The chemical problem at this site is how to cover a long, oily strip of helix while accommodating the charged residues along its edges. The target is a cyclic nucleotide-binding domain-containing protein from Actinomycetota, and the binder is a helical minibinder of 78 residues. All structures and binding effects described here come from computation, and none has been measured.

Target sequence: MVAKTPVEMLAAVDLFTVLTKKEVKKIHDAGKDVQFRAGRTIVSEGETGVGFHLIMQGKAKVTVNGRLRATLGPGDYFGEMAIIDRGPRSATVTAETDVQTLGIASWDFMPVLSENFEMCRKIMVELSRRLRGAEKSLTH

Starting binder: DSFFSGFSKEILEILEEALRAVKKYKKSSKSSSDDTDELFKKFKSLYKDVKNGKFKNKKEIFIKLIKLIFKLLKLLRN

Computed backbone of the complex, before any changes:
Amino acid sequence: MVAKTPVEMLAAVDLFTVLTKKEVKKIHDAGKDVQFRAGRTIVSEGETGVGFHLIMQGKAKVTVNGRLRATLGPGDYFGEMAIIDRGPRSATVTAETDVQTLGIASWDFMPVLSENFEMCRKIMVELSRRLRGAEKSLTH
Amino acid sequence: DSFFSGFSKEILEILEEALRAVKKYKKSSKSSSDDTDELFKKFKSLYKDVKNGKFKNKKEIFIKLIKLIFKLLKLLRN
């Protein structure tokens, strides 16, 4: 299987599946290439974070309260909620190998959204769909 | 214009859904938290602003609503 392009990988992120490739490219272009050496902590549980990271190369591990919860590789991402709004990280992510990410901060993402009304509407509709799903879970 | 009219209707429907969800969460959670009450007030205020046309531009409304829905989703996942 041929590796996906950064834009193709970003388009597979749940929140962005409602967007066209052209729209996702605008989000991609607002991001930055970020490198982490093996052993580096990328984000720390409890610290205020402002960025989304899509792993382009390498492996990272996710721990919560010191316990391993997941291993992330190319195409995996974390901080989806931080791309919209700031908040404490719910987990620690550590580079297991050298890691390259596409990093997108909320202050870089939100202007892209506000400058494109159709993209903004699509994101709102998707969030509304998630809200309806979460509301149904309350009745169970 | 017609785009603006459709925009307001769609936004009001989403706000009504959000207000219902917050009320439902408050009942099911058994806890009265200041965060839940604050969130309800913010949704209600935004609803009134949209309904009465009290906004300068559409992007202001989109941004406010996106942030509020995201906060509600965070609350509902707990």

In the starting model, the binder's third helix lays I63, L65, I66, I69, F70, L72, L73 and L76 along the strip, which includes target M110, I84, M124, L127 and L131. Its first helix runs alongside, with E10 and E17 forming salt bridges to target R121 and R132. Every swap is made in the binder, and each design is compared with the incumbent, the best design up to that point.

The first design carries A18S, in the first helix, where the alanine only grazes target L131. Predicted affinity is essentially unchanged. Serine makes the same marginal contact, and binder K59 gains a hydrogen bond to the backbone of target S114. Position 18 seems too peripheral for a hydroxyl to matter, and the starting binder remains the incumbent.

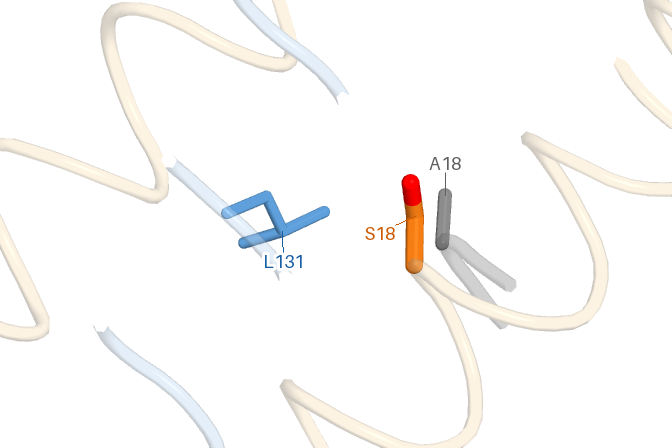
A18S beside target L131, with the old side chain in gray, the new one in orange and the target's residues in blue. Only one of the repeated predictions is pictured each time, with dashes for its possible hydrogen bonds; a bond that most other predictions lack is treated as absent in the text.

I11V shortens a first-helix side chain that rests against target M124. The swap leaves predicted binding about where it was and is not kept. Valine still reaches M124, while binder K71 picks up a contact with target D85. The extra carbon of isoleucine appears dispensable.

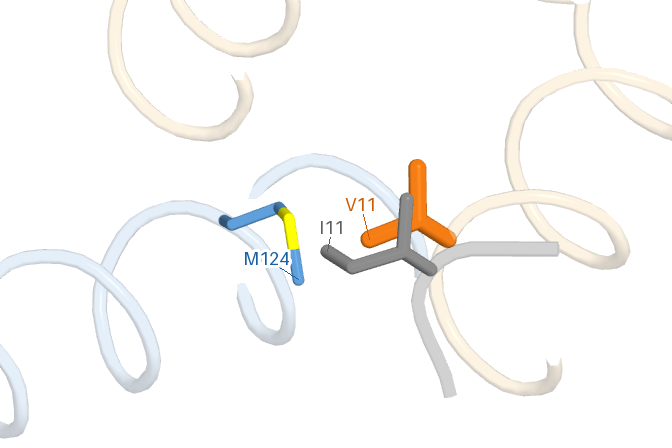
I11V and target M124.

F62Q replaces a third-helix phenylalanine that lies among target F117, C120, R121 and M124. Predicted affinity increases sharply, and this design becomes the incumbent. Glutamine touches the same residues, binder I63 now reaches target C120, and binder K59 hydrogen-bonds to the backbone of target S114. That bond also appears with A18S, so it is unlikely to explain the gain alone. A slimmer, flexible side chain may let the helix settle better, with its polar tip suiting the neighborhood of an arginine.

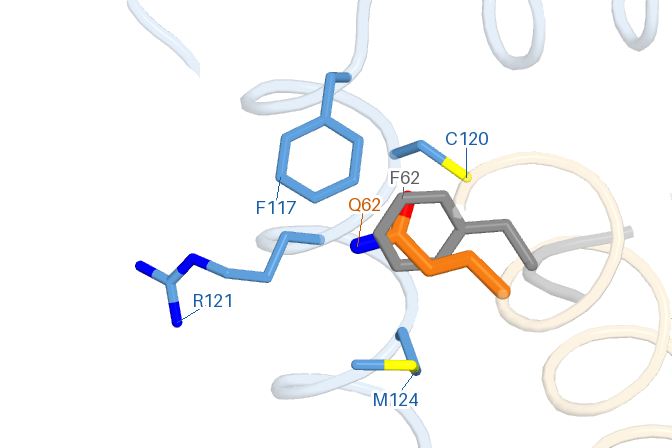
F62Q among target F117, C120, R121 and M124.

S29K alters a binder loop residue that has no lasting contact with the target. There is no appreciable change in predicted affinity, and the incumbent stands. Lysine finds no partner either, as might be expected this far from the interface. Binder L73 loses its contact with target L127 at no evident cost.

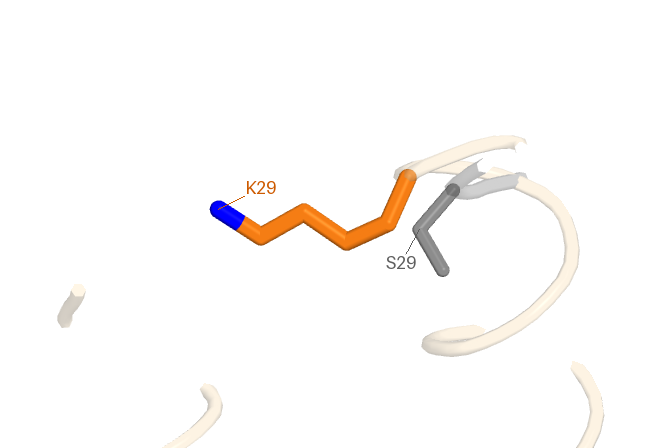
S29K, with no target residue near enough to be drawn.

In the first helix, R20K exchanges an arginine that just brushes target E135. Predicted binding holds steady, so arginine stays. Lysine brushes E135 in the same way, although binder K59 and L73 lose side-chain packing with target S114 and L127, respectively. Either positive residue seems adequate at this edge.

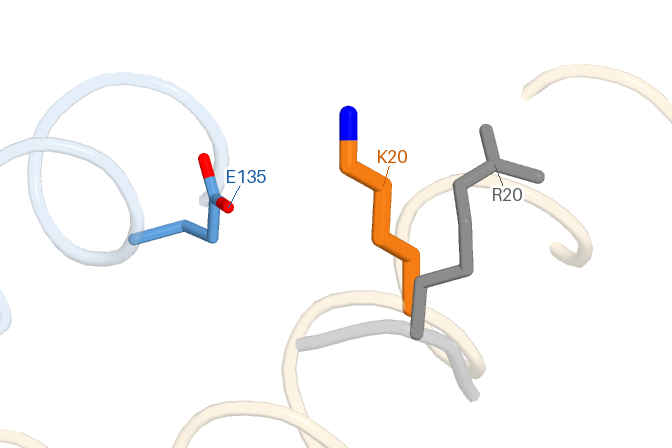
R20K near target E135.

I69L moves the branch point of a third-helix side chain that touches target L127 and L131. The design ties with the incumbent in predicted affinity and does not replace it. Leucine keeps L127 but lets go of L131, and binder K71 comes against target D85. This position apparently accepts either aliphatic shape.

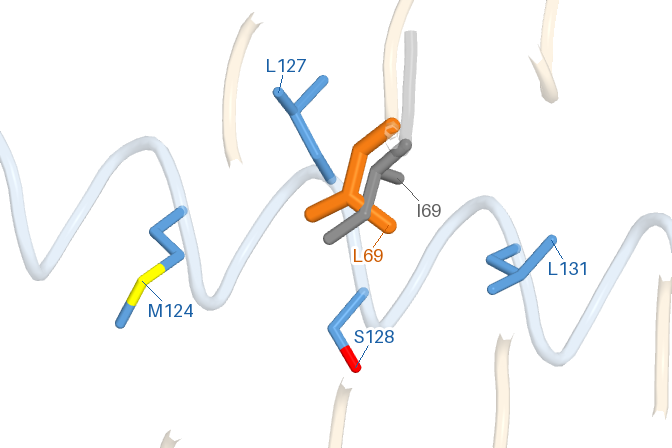
I69L with target M124, L127, S128 and L131.

L65F puts an aromatic ring where a third-helix leucine meets target M124. It is predicted to weaken binding greatly and is dropped. Phenylalanine still touches M124, but the first helix suffers: binder E10 loses its packing and salt bridge with target R121, and binder I14 leaves M124. The larger ring probably crowds the space where the binder's helices meet over the methionine.

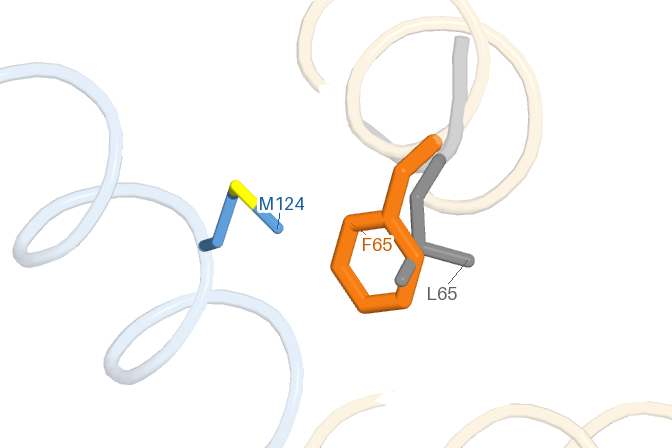
L65F against target M124.

I66H changes a residue at the center of the third helix's binding face, in contact with target I84, C120, I123, M124 and L127. Predicted affinity decreases steeply, and isoleucine is retained. Histidine hydrogen-bonds to the backbone of C120 and M124 but no longer reaches I84. Binder I63 also loses target L113 and C120, and binder L73 loses L127. The new hydrogen bonds seem a poor return for placing a flat, polar ring in a hydrophobic pocket.

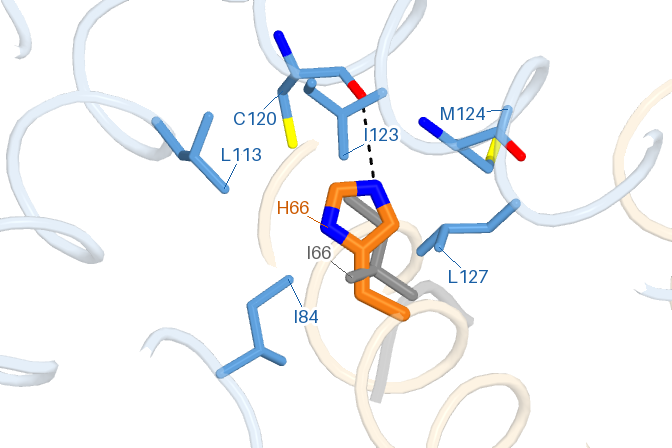
I66H surrounded by target I84, L113, C120, I123, M124 and L127.

E10Y replaces the first-helix glutamate that lies against target R121 and pairs with its charge. A large decrease in predicted affinity follows, leaving the incumbent in place. Tyrosine touches R121 and M124 but cannot form the salt bridge. Binder Q62 loses R121, and binder K59 loses packing with target S114 and F117. The charge pair likely helps anchor this end of the binder, though the ring's bulk may also do harm.

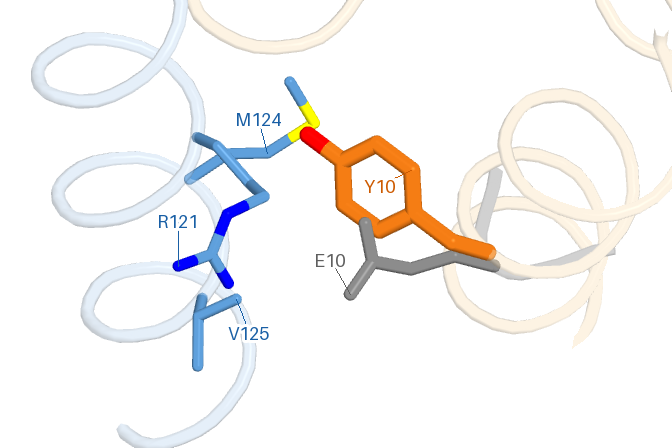
E10Y beside target R121, M124 and V125.

I63W enlarges a third-helix residue that contacts target M110, L113, S114 and C120. The swap is predicted to weaken binding and is set aside. Tryptophan keeps only M110 and L113, while binder K59 loses its hydrogen bond to S114 and binder I66 loses target I123. The indole may be too large to sit as deeply as isoleucine.

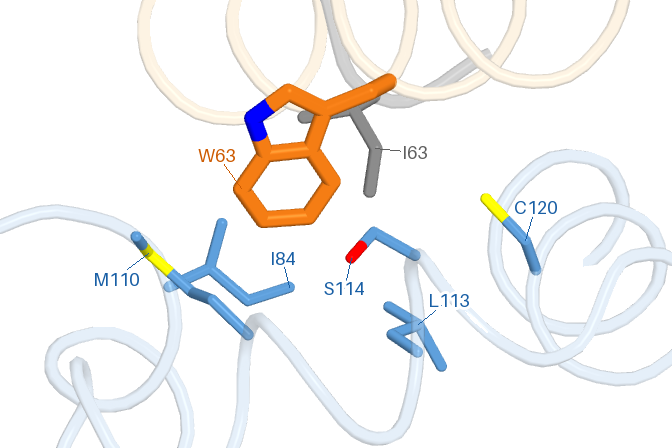
I63W with target I84, M110, L113, S114 and C120.

I66W returns to the central isoleucine, which is seated against target I84, C120, I123, M124 and L127. Predicted affinity decreases heavily, and the design is discarded. The model cannot place this binder reliably, so no new contacts can be described. Taken with the histidine result, this suggests that the pocket prefers a compact aliphatic side chain to a ring.

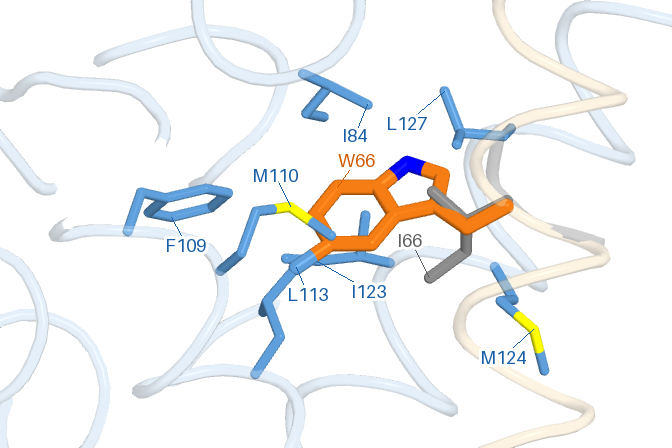
I66W with target I84, F109, M110, L113, I123, M124 and L127.

Farther along the third helix, L72K substitutes lysine for a leucine that leans on target L131. This is predicted to weaken binding severely, and the incumbent is unchanged. The binder's placement is again too uncertain to read. A charge is plausibly costly against this nonpolar surface, and the leucine's shape is lost as well.

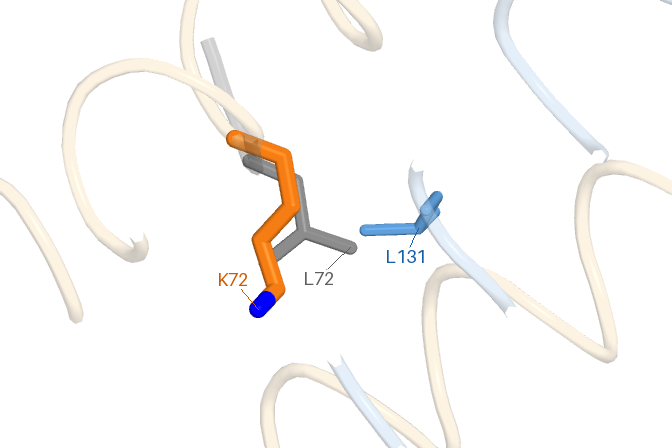
L72K and target L131.

L65Q tries a polar side chain in place of the leucine touching target M124. Predicted affinity decreases by a wide margin, so leucine remains. Glutamine maintains the M124 contact, but binder K59, Q62 and I63 lose target F117, R121 and C120, respectively. Since phenylalanine also fares badly, position 65 seems to need both leucine's size and its hydrophobicity.

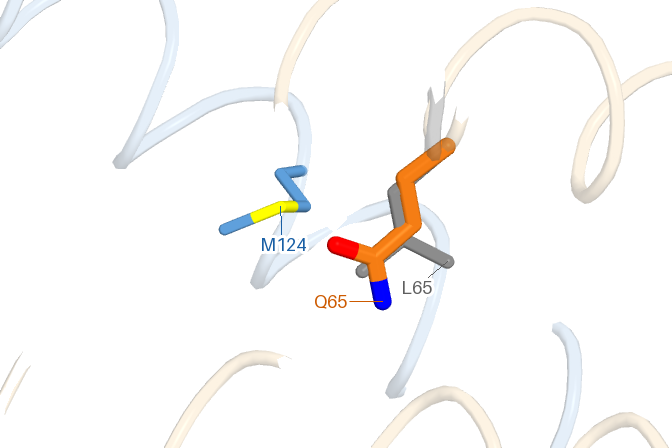
L65Q against target M124.

L72I exchanges the leucine on target L131 for its isomer. The swap is predicted to weaken binding greatly and is not adopted. Isoleucine touches target M124, L127 and L131, but in a shifted pose. Binder I11 moves from M124 to target F117, I14 reaches R121, A21 reaches S128, and E10 loses its salt bridge with R121. Branching next to the backbone may disturb how the helix seats. With lysine also disfavored, position 72 appears to need leucine's shape as well as a nonpolar surface.

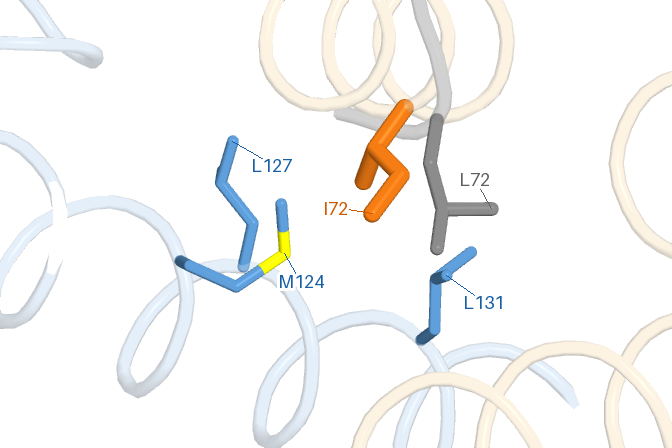
L72I with target M124, L127 and L131, the old binder being overlaid on the new pose.

K59T alters a lysine early in the third helix that touches target S114 and F117 and hydrogen-bonds to the S114 backbone. Predicted affinity increases, making this design the incumbent, now with Q62 and T59. Threonine preserves those interactions, and binder L73 loses target L127, so the contacts do not explain the gain. One possibility is that a short side chain does the same job with less flexibility to give up.

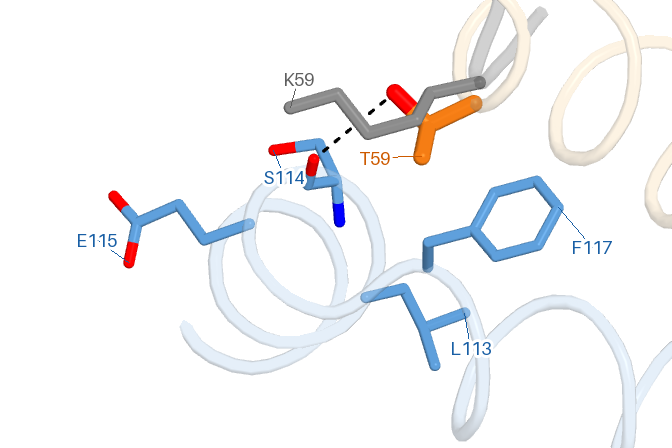
K59T near target L113, S114, E115 and F117.

K74R changes a lysine late in the third helix that has only a glancing contact with target G87, in a loop. The effect on predicted binding is negligible, and lysine is kept. Arginine has no persistent partner, although binder K71 forms a salt bridge with target D85. A charge pair at this rim seems to bring little net benefit.

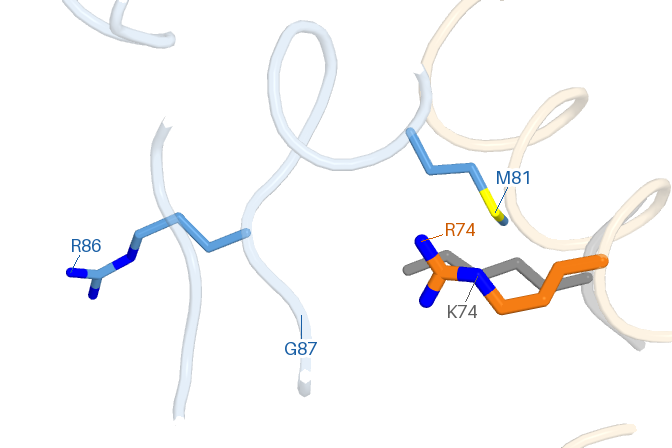
K74R near target M81, R86 and G87.

Q62Y replaces the glutamine lying among target F117, C120, R121 and M124. Predicted affinity decreases sharply, and the incumbent holds. Tyrosine touches the same residues, but binder T59 loses its hydrogen bond to target S114, and both T59 and binder F7 lose target F117. Binder R77 also comes close to the like charge of target R130. Both aromatic residues trail glutamine here, which points to ring bulk as a problem that a polar hydroxyl does not relieve.

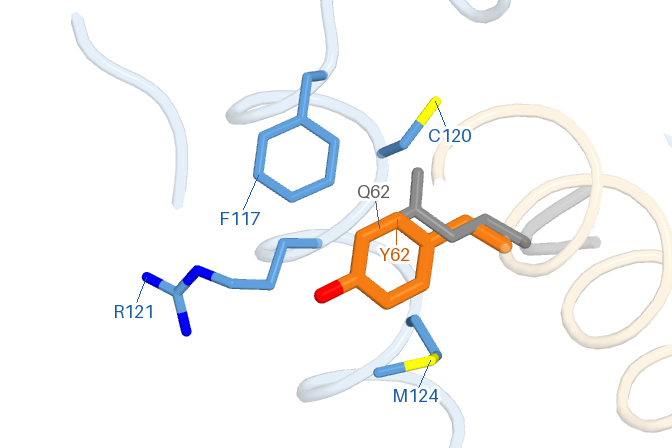
Q62Y among target F117, C120, R121 and M124.

F70I replaces a third-helix phenylalanine that contacts target M81, I84 and L127. It is predicted to strengthen binding, and the design becomes the incumbent. Isoleucine keeps those partners and adds target D85, while binder I66 loses target I123. A smaller, branched side chain probably fits this hydrophobic patch more comfortably than the ring.

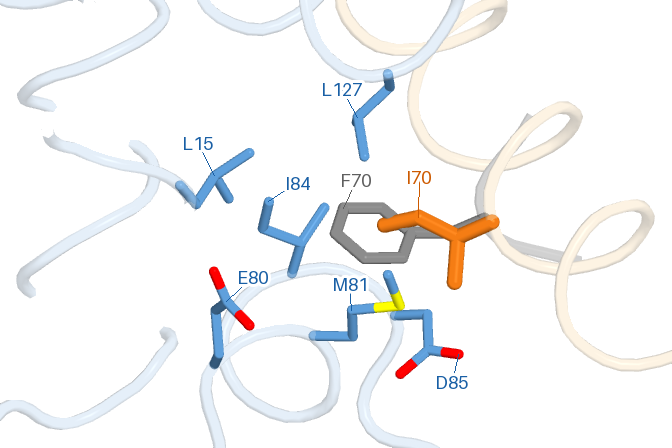
F70I with target L15, E80, M81, I84, D85 and L127.

The best design overall is K59T/F62Q/F70I. Its predicted affinity is far higher than that of the starting binder, and its interface is modelled with confidence.

Final binder: DSFFSGFSKEILEILEEALRAVKKYKKSSKSSSDDTDELFKKFKSLYKDVKNGKFKNKTEIQIKLIKLIIKLLKLLRN

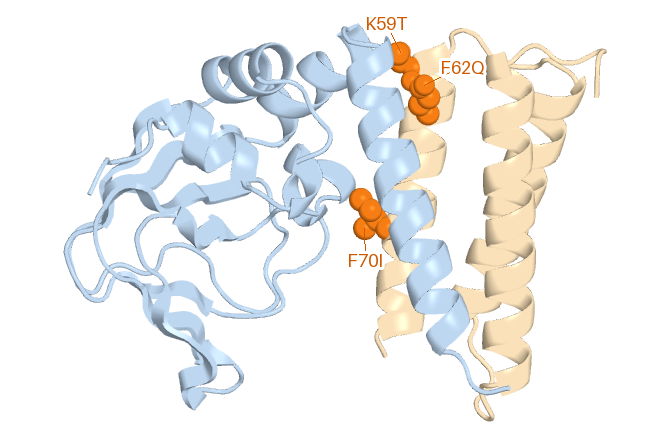
The final complex, with the target in pale blue, the binder in pale orange and the side chains that differ from the start as orange spheres.

Against this target, the predictions favor a helical face of medium-sized aliphatic residues. Binder I66 belongs in the pocket formed by target I84, M124 and L127, flanked by I63 toward target M110 and C120 and by I70 toward target M81. Leucine is preferred at binder 65, on target M124, and at binder 72, on target L131, where even isoleucine is disfavored. Binder 69 accepts isoleucine or leucine, and binder 11 isoleucine or valine.

Near target S114, F117 and R121, the predictions favor polar residues of modest size, with threonine at binder 59 and glutamine at 62, along with E10 to pair with R121. Binder E17, L73 and L76 also contact the target in the final model, but their preferences are untested. Binder positions 18, 20, 29 and 74 tolerate the swaps tried. The things to avoid are aromatic rings at binder 10, 62, 63, 65, 66 and 70, and polar or charged side chains at 65, 66 and 72. Extra hydrogen bonds or contacts at one position do not appear to compensate for unsettling the rest of the interface.